User: What does the starting design look like on its target, an OsmC family protein from Metabacillus fastidiosus?
Target: MEFTMKKEGGYTTDFSYGRIDISGDGENGFKPVDLFVASIAVCSGGMLRKIFDKMRIDITDLHVAAEGERNMEEAGRFEKINIHFRITGKDLNTEKVEKAMALSRKNCSMTQSIIGNIEVAETYEIISE
Starting minibinder: NILKERMIRRIYREARRAGTRFGANLADDLAEIIREDPDYGTEDAGQDMLELFHDIMEAAENQ

Computed backbone of the complex, before any changes:
Amino acid sequence: MEFTMKKEGGYTTDFSYGRIDISGDGENGFKPVDLFVASIAVCSGGMLRKIFDKMRIDITDLHVAAEGERNMEEAGRFEKINIHFRITGKDLNTEKVEKAMALSRKNCSMTQSIIGNIEVAETYEIISE
Amino acid sequence: NILKERMIRRIYREARRAGTRFGANLADDLAEIIREDPDYGTEDAGQDMLELFHDIMEAAENQ
Repeated sequence: MEFTMKKEGGYTTDFSYGRIDISGDGENGFKPVDLFVASIAVCSGGMLRKIFDKMRIDITDLHVAAEGERNMEEAGRFEKINIHFRITGKDLNTEKVEKAMALSRKNCSMTQSIIGNIEVAETYEIISE
Repeated sequence: NILKERMIRRIYREARRAGTRFGANLADDLAEIIREDPDYGTEDAGQDMLELFHDIMEAAENQ
């Protein structure tokens, strides 16, 4: 990946899907901290969605909310990322959902890349249709 | 269940072909899910679990 400095602030590059602008100010691009949390959240949600499909857990929606906890005494490094899944479907089996989430966590590359330095806490709720 | 054990053997065969600890651990996890739940005692459900093995292995290689 190669990034070009922007005069107004931040950096830009062209990915195959499109251009991305990244800036710590949040006015000239997406903030690095937001992209960091987003990459973990949607990697986790994408893996879980795939596992639900193959385990025949018939969901109609999977909402992913994520937030980070930062240590301002240590350069604002992330200490914890909280991910909350809202899982919508009819008559979903809680035991199957929990097995799917455990399998997802073990196989999410982004989560596994940060374990040991950043705690990842996953919670969920089932929304009945 | 004969269908369950057949699919589990196929998953372990694919894990041996991959030759990694990651694949072996994944096969163990999927086998446990298949054995513990009667819903995975059909040919179609078992095939979906084999496809899940491949999808997870492929994601780890291509991300």

Reply: The binder's second and third helices and their connecting loop cover a mostly helical patch. Its L30, M49, L52 and I56 rest on the target's L103, M55, I51 and M47 respectively, while acidic side chains pair with target K54, R56, K96, K99 and K106. All structures and effects here are computed by prediction, not measured.

User: Will D37->Y with L52->H let the binder engage the target more strongly?

Reply: No, far less strongly in the prediction. Tyrosine lacks the charge loop residue D37 offers target K96, and histidine is more polar than the leucine against I51 and K54. No reliable complex emerges to show which mutation matters.

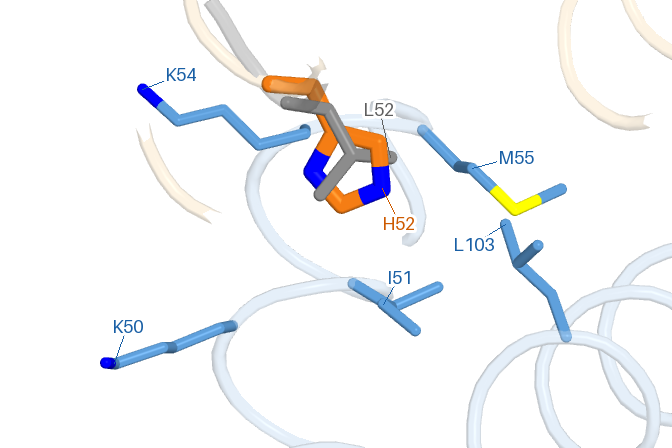
L52->H near target I51 and K54, with the old side chain gray, the new one orange and target residues blue. Dashes in these pictures mark polar contacts in a single prediction; only those that persist from model to model count as bonds in the text.

User: Do D44->K and L52->M cost us anything?

Reply: Yes, much of the predicted binding, and the binder's placement becomes uncertain. D44, on helix 3, grazes target R56, which might repel a lysine.

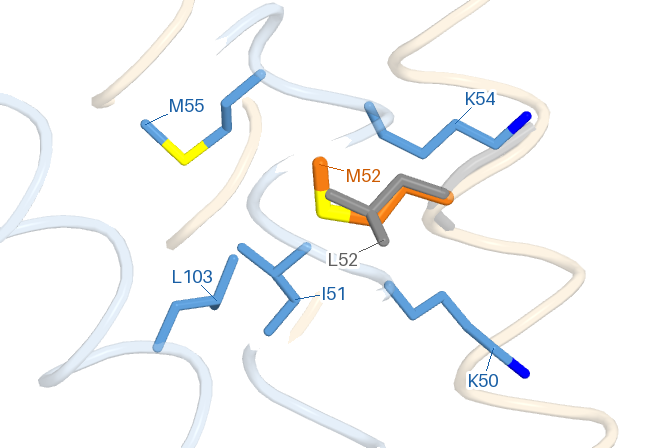
L52->M near target I51, K54 and M55.

User: Pick the word for D48->Y plus I56->E: stronger or weaker?

Reply: Much weaker, as modelled, with no dependable pose. Helix 3 gives up the acid paired with target R56 and puts a charge where isoleucine touches M47 and N107. Either could hurt.

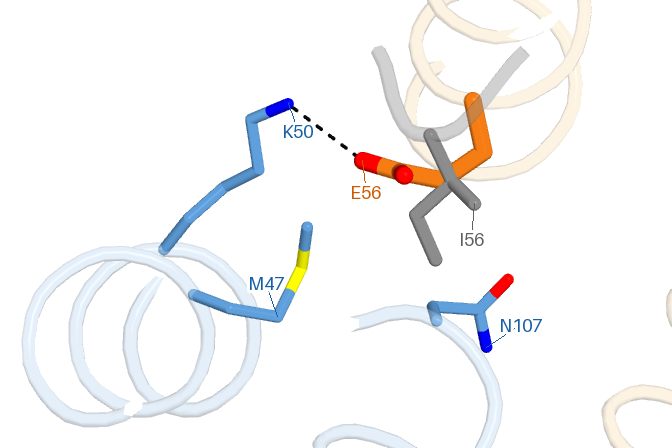
I56->E near target M47 and N107.

User: Suppose someone swaps in D29->Q and L52->N. Is that an upgrade?

Reply: No, a predicted wash, so the parent sequence stays. On helix 2, Q29 trades a salt bridge to target K106 for packing on L103 and K106 and a hydrogen bond to N107. N52 keeps K54 but loses I51. Binder I33 and I56 settle against L103, perhaps compensating.

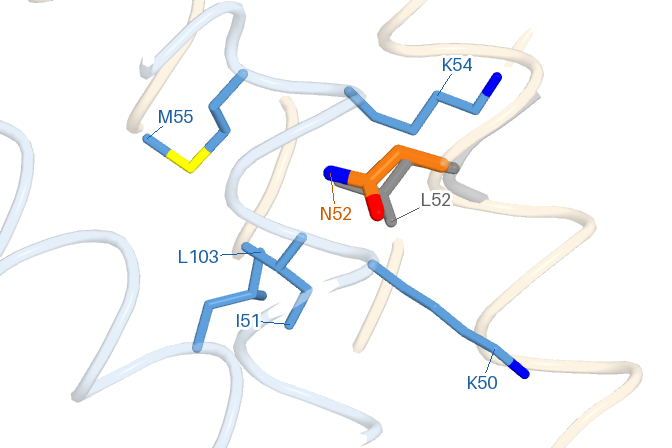
L52->N near target I51 and K54.

User: Would E36->D with L52->I bind better or worse than the parent sequence?

Reply: Far worse, by prediction, and without a trustworthy pose. A shorter acid on helix 2 may struggle to reach target K99, and isoleucine's branching may fit I51 and K54 poorly.

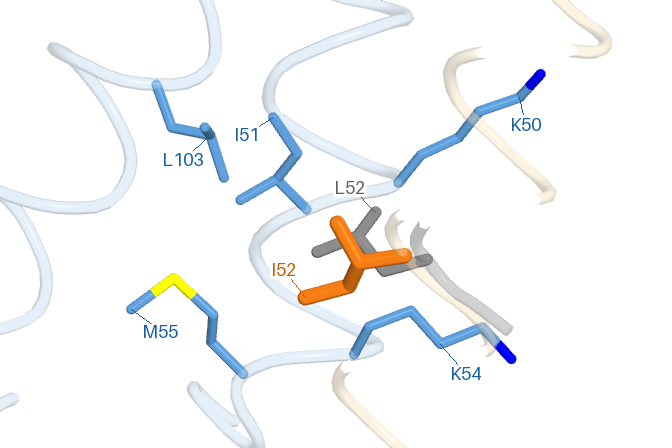
L52->I near target I51 and K54.

User: Will L30->I and Y40->W strengthen engagement?

Reply: No, predicted engagement falls sharply. I30, on helix 2, loses target L103, although binder I56 picks it up. In the loop, W40 lies against M55 and R56 but lacks tyrosine's hydrogen bond to the M55 backbone. Either loss could be responsible.

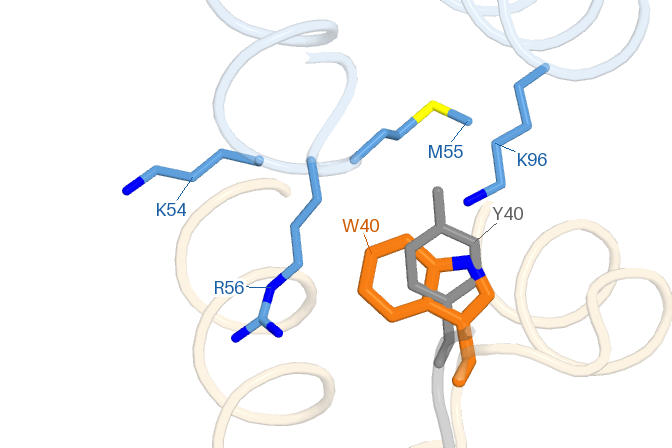
Y40->W near target M55 and R56.

User: Is there a price for L26->S and L52->W?

Reply: Yes, a large predicted loss, with no convincing placement. L26, on helix 2, only brushes target L103 and N107, but may support the binder's fold. Tryptophan might crowd I51 and K54.

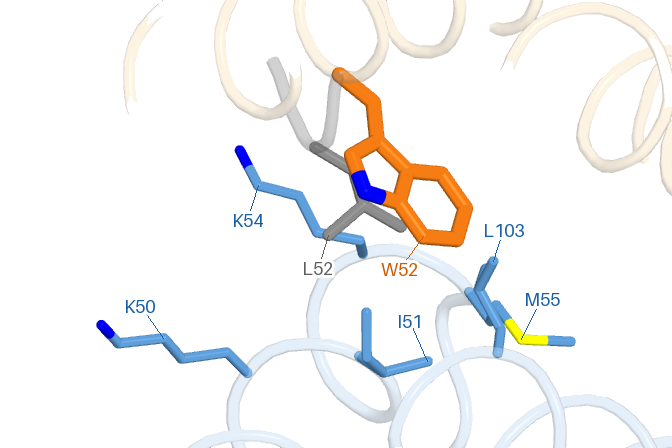
L52->W near target I51, K54 and M55.

User: I33->V with D44->S: stronger or weaker?

Reply: Much weaker, the prediction says. V33, on helix 2, still grazes target M55 but no longer L103. S44 hydrogen-bonds to R56 and binder M49 gains K54, while binder Q63 loses its bond to S109. These modest shifts don't readily explain the drop.

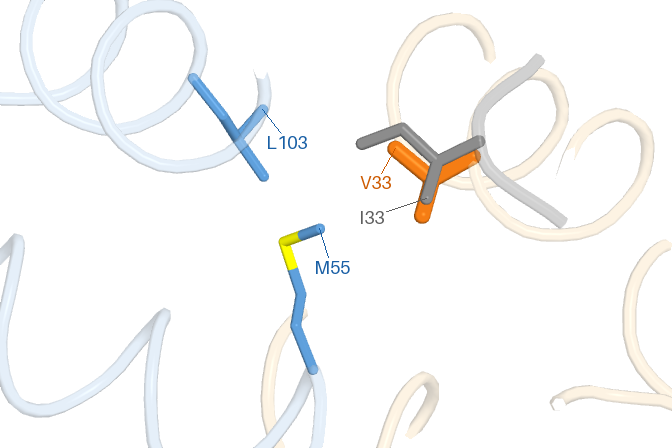
I33->V near target M55 and L103.

User: Would L52->M and Q63->M be an upgrade?

Reply: No, a steep predicted downgrade. M52 keeps target I51 and K54, and the terminal M63 exchanges a hydrogen bond to S109 for contact with C43. Binder D29 adds packing on K106, and D44 a backbone bond to R56. The lost bond may matter, but methionine at 52 isn't cleared.

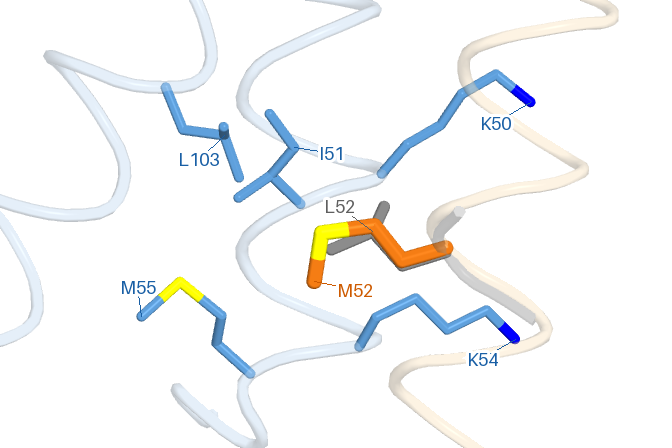
L52->M near target I51 and K54.

User: Does L26->F plus D37->H bind better or worse?

Reply: Far worse, as computed, and the pose is unreliable. Phenylalanine adds bulk near target L103 and N107, while histidine removes an acid paired with K96. Both replacements of D37 accompany large losses, though neither comes alone.

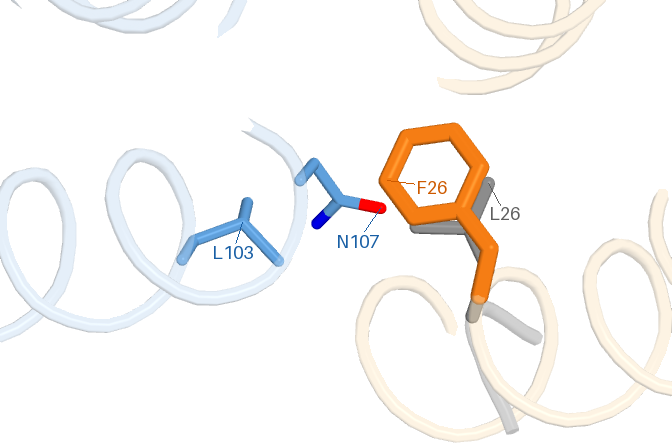
L26->F near target L103 and N107.

User: Will L30->Q and I33->Q give a firmer hold?

Reply: No, the predicted hold is far weaker, with no credible pose. Both mutations make helix 2 more polar beside target L103 and M55, plausibly weakening hydrophobic packing there or within the binder.

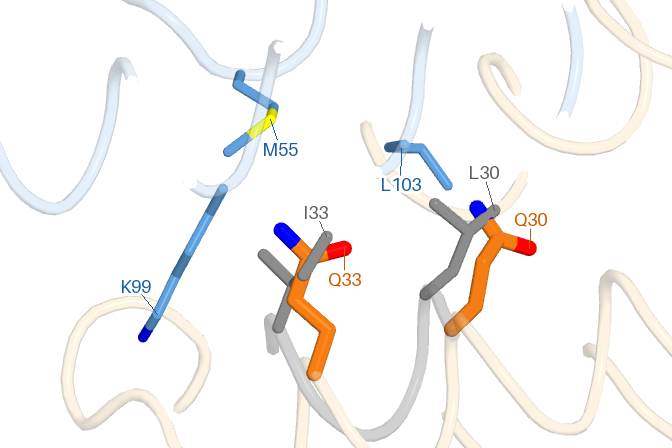
L30->Q and I33->Q near target M55, K99 and L103.

User: Do F22->Q and D48->S cost any binding?

Reply: No, predicted binding improves, and this becomes the parent sequence. On helix 2, Q22 hydrogen-bonds to target N107, which phenylalanine merely rests against; two amides make natural partners. S48 gives up packing on K54 and the R56 salt bridge for a hydrogen bond to the K54 backbone. Binder I56 also gains L103. Neither mutation can take sole credit.

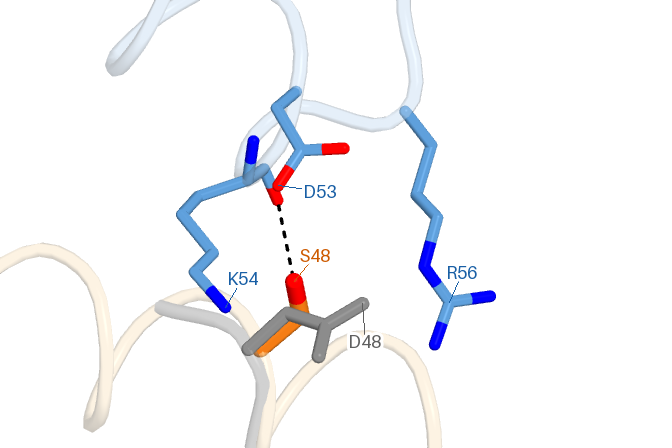
D48->S near target D53, K54 and R56.

User: Stronger or weaker with D29->L and A45->E?

Reply: Much weaker in the model, which cannot place the binder with confidence. Leucine cannot keep D29's salt bridge to target K106, and glutamate adds bulk and charge on helix 3 near R56. Q29 is tolerated in round 4, so the lost charge may not be the whole explanation.

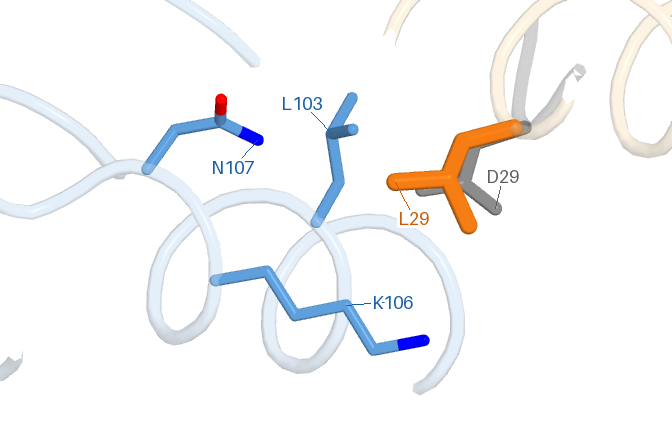
D29->L near target L103, K106 and N107.

User: Suppose we take S48->D and E51->D. An upgrade?

Reply: No, more of a wash in the prediction, so neither is kept. D48 trades the backbone bond for its earlier packing on target K54 and salt bridge to R56. The shorter D51, also on helix 3, touches K54 but loses its salt bridge. The changes may offset each other.

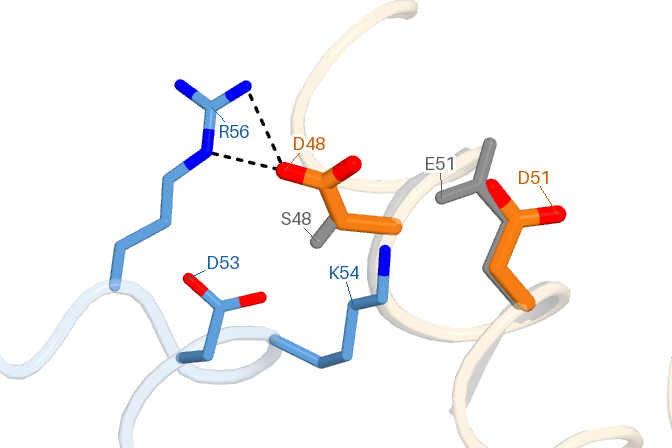
S48->D and E51->D near target K54 and R56.

User: Is D44->P with L52->F better or worse than the parent sequence?

Reply: Predicted to be far worse, with no secure pose. Proline could distort helix 3 where D44 makes a backbone hydrogen bond with target R56, and phenylalanine may fit awkwardly against I51 and K54.

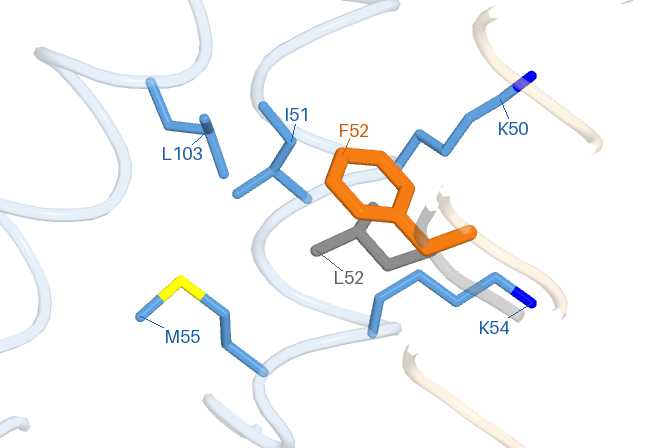
L52->F near target I51, K54 and M55.

User: Will M7->V and A59->E engage the target more strongly?

Reply: Yes, more strongly by prediction, and both join the parent sequence. On helix 3, A59 hardly reaches target M47 and K50, whereas E59 lies against M47 and forms a salt bridge with K50. That is the likelier cause, since position 7, on helix 1, has no consistent target contact before or after, but the pair isn't separated.

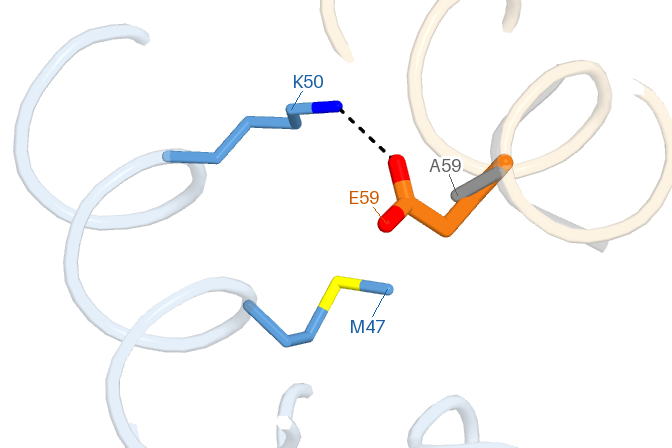
A59->E near target M47 and K50.

User: Do we lose anything with G46->L and E59->D?

Reply: No, predicted binding rises, and both are carried forward. D59 keeps target M47 and the K50 salt bridge, and neither G46 nor L46 holds a target contact, so the contacts don't explain the gain. Leucine may steady helix 3 better than flexible glycine.

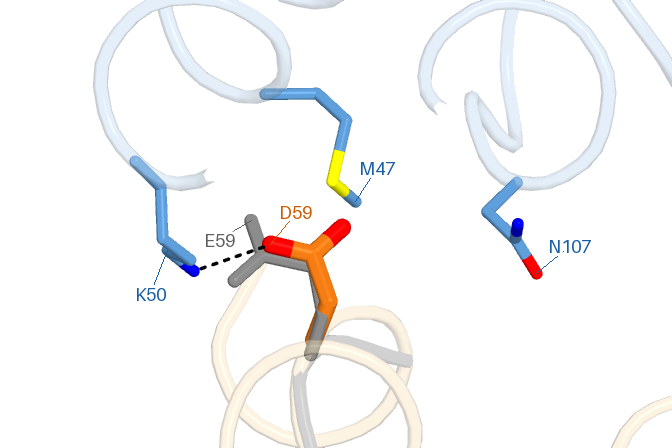
E59->D near target M47 and K50.

User: Which word fits I56->F with D59->M, stronger or weaker?

Reply: Weaker, by a wide predicted margin. F56 adds target M47 to isoleucine's I51, L103 and N107, but M59 keeps only M47, losing the K50 salt bridge. Binder D37 gains packing on K96 as D39 loses it, D29 leaves L103, and S48 loses its K54 bond. The ring may shift the binder, compounding the missing charge.

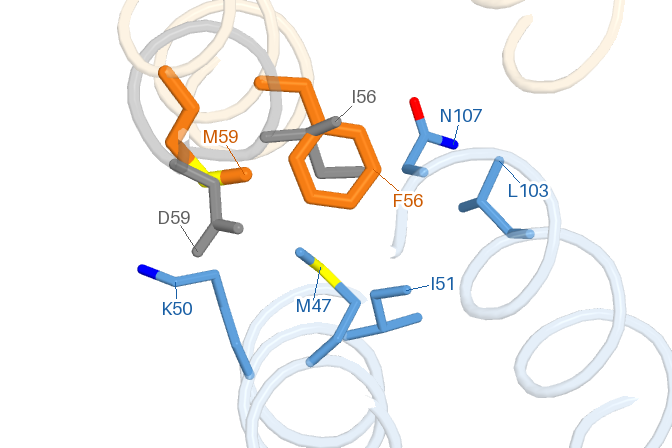
I56->F and D59->M near target M47, K50, I51 and L103.

User: Would swapping in Q22->K and L30->H be an upgrade?

Reply: No, a large predicted downgrade. K22 loses the hydrogen bond to target N107, and H30 loses leucine's light touch on L103. Binder Q63 gains C43, but D39, D55 and I56 lose packing on K96, K50 and I51 respectively. Another positive charge may suit this lysine-rich surface poorly.

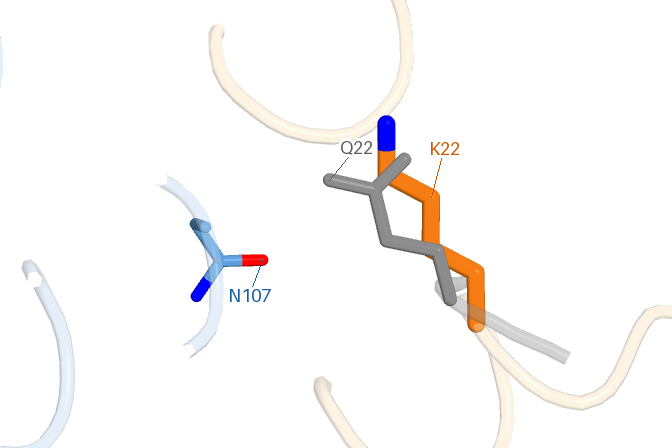
Q22->K near target N107.

User: Which design comes out best, and what does this target want?

Reply: The round 17 design, with M7->V, F22->Q, G46->L, D48->S and A59->D relative to the start. Its modelled interface is confident and its predicted binding far better.
Final sequence: NILKERVIRRIYREARRAGTRQGANLADDLAEIIREDPDYGTEDALQSMLELFHDIMEDAENQ

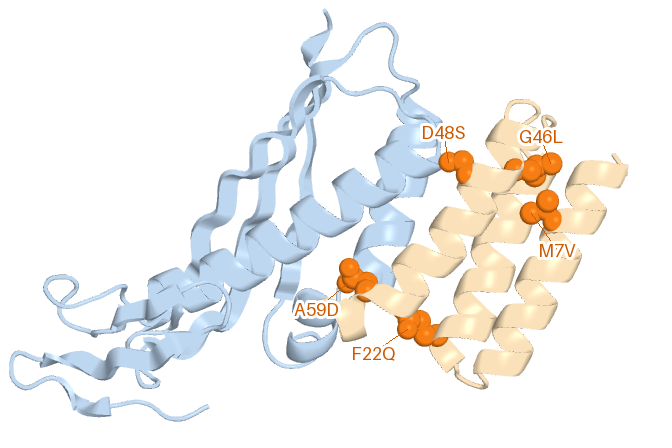
The final complex, with the target pale blue, the binder pale orange and side chains that differ from the start as orange spheres.

The predictions favor a hydrophobic center ringed by acids, though paired mutations leave individual contributions uncertain. Binder I33, M49, L52 and I56 cover target M55, I51 and L103, with Y40 also bonding to the M55 backbone. Acids at binder 29, 36, 37 and 39, 51, and 59 meet target K106, K99, K96, K54 and K50 respectively. Polar side chains fit at 22 and 48, with glutamine facing N107 and serine the K54 backbone. Away from the interface, the favored design carries V7 and L46.

The predictions argue against adding lysines, removing the acid at 37 or 59, placing a large ring or a charge at 56, and replacing L26 or L30. Leucine is the safest choice at 52, where only asparagine, alongside Q29, preserves predicted binding.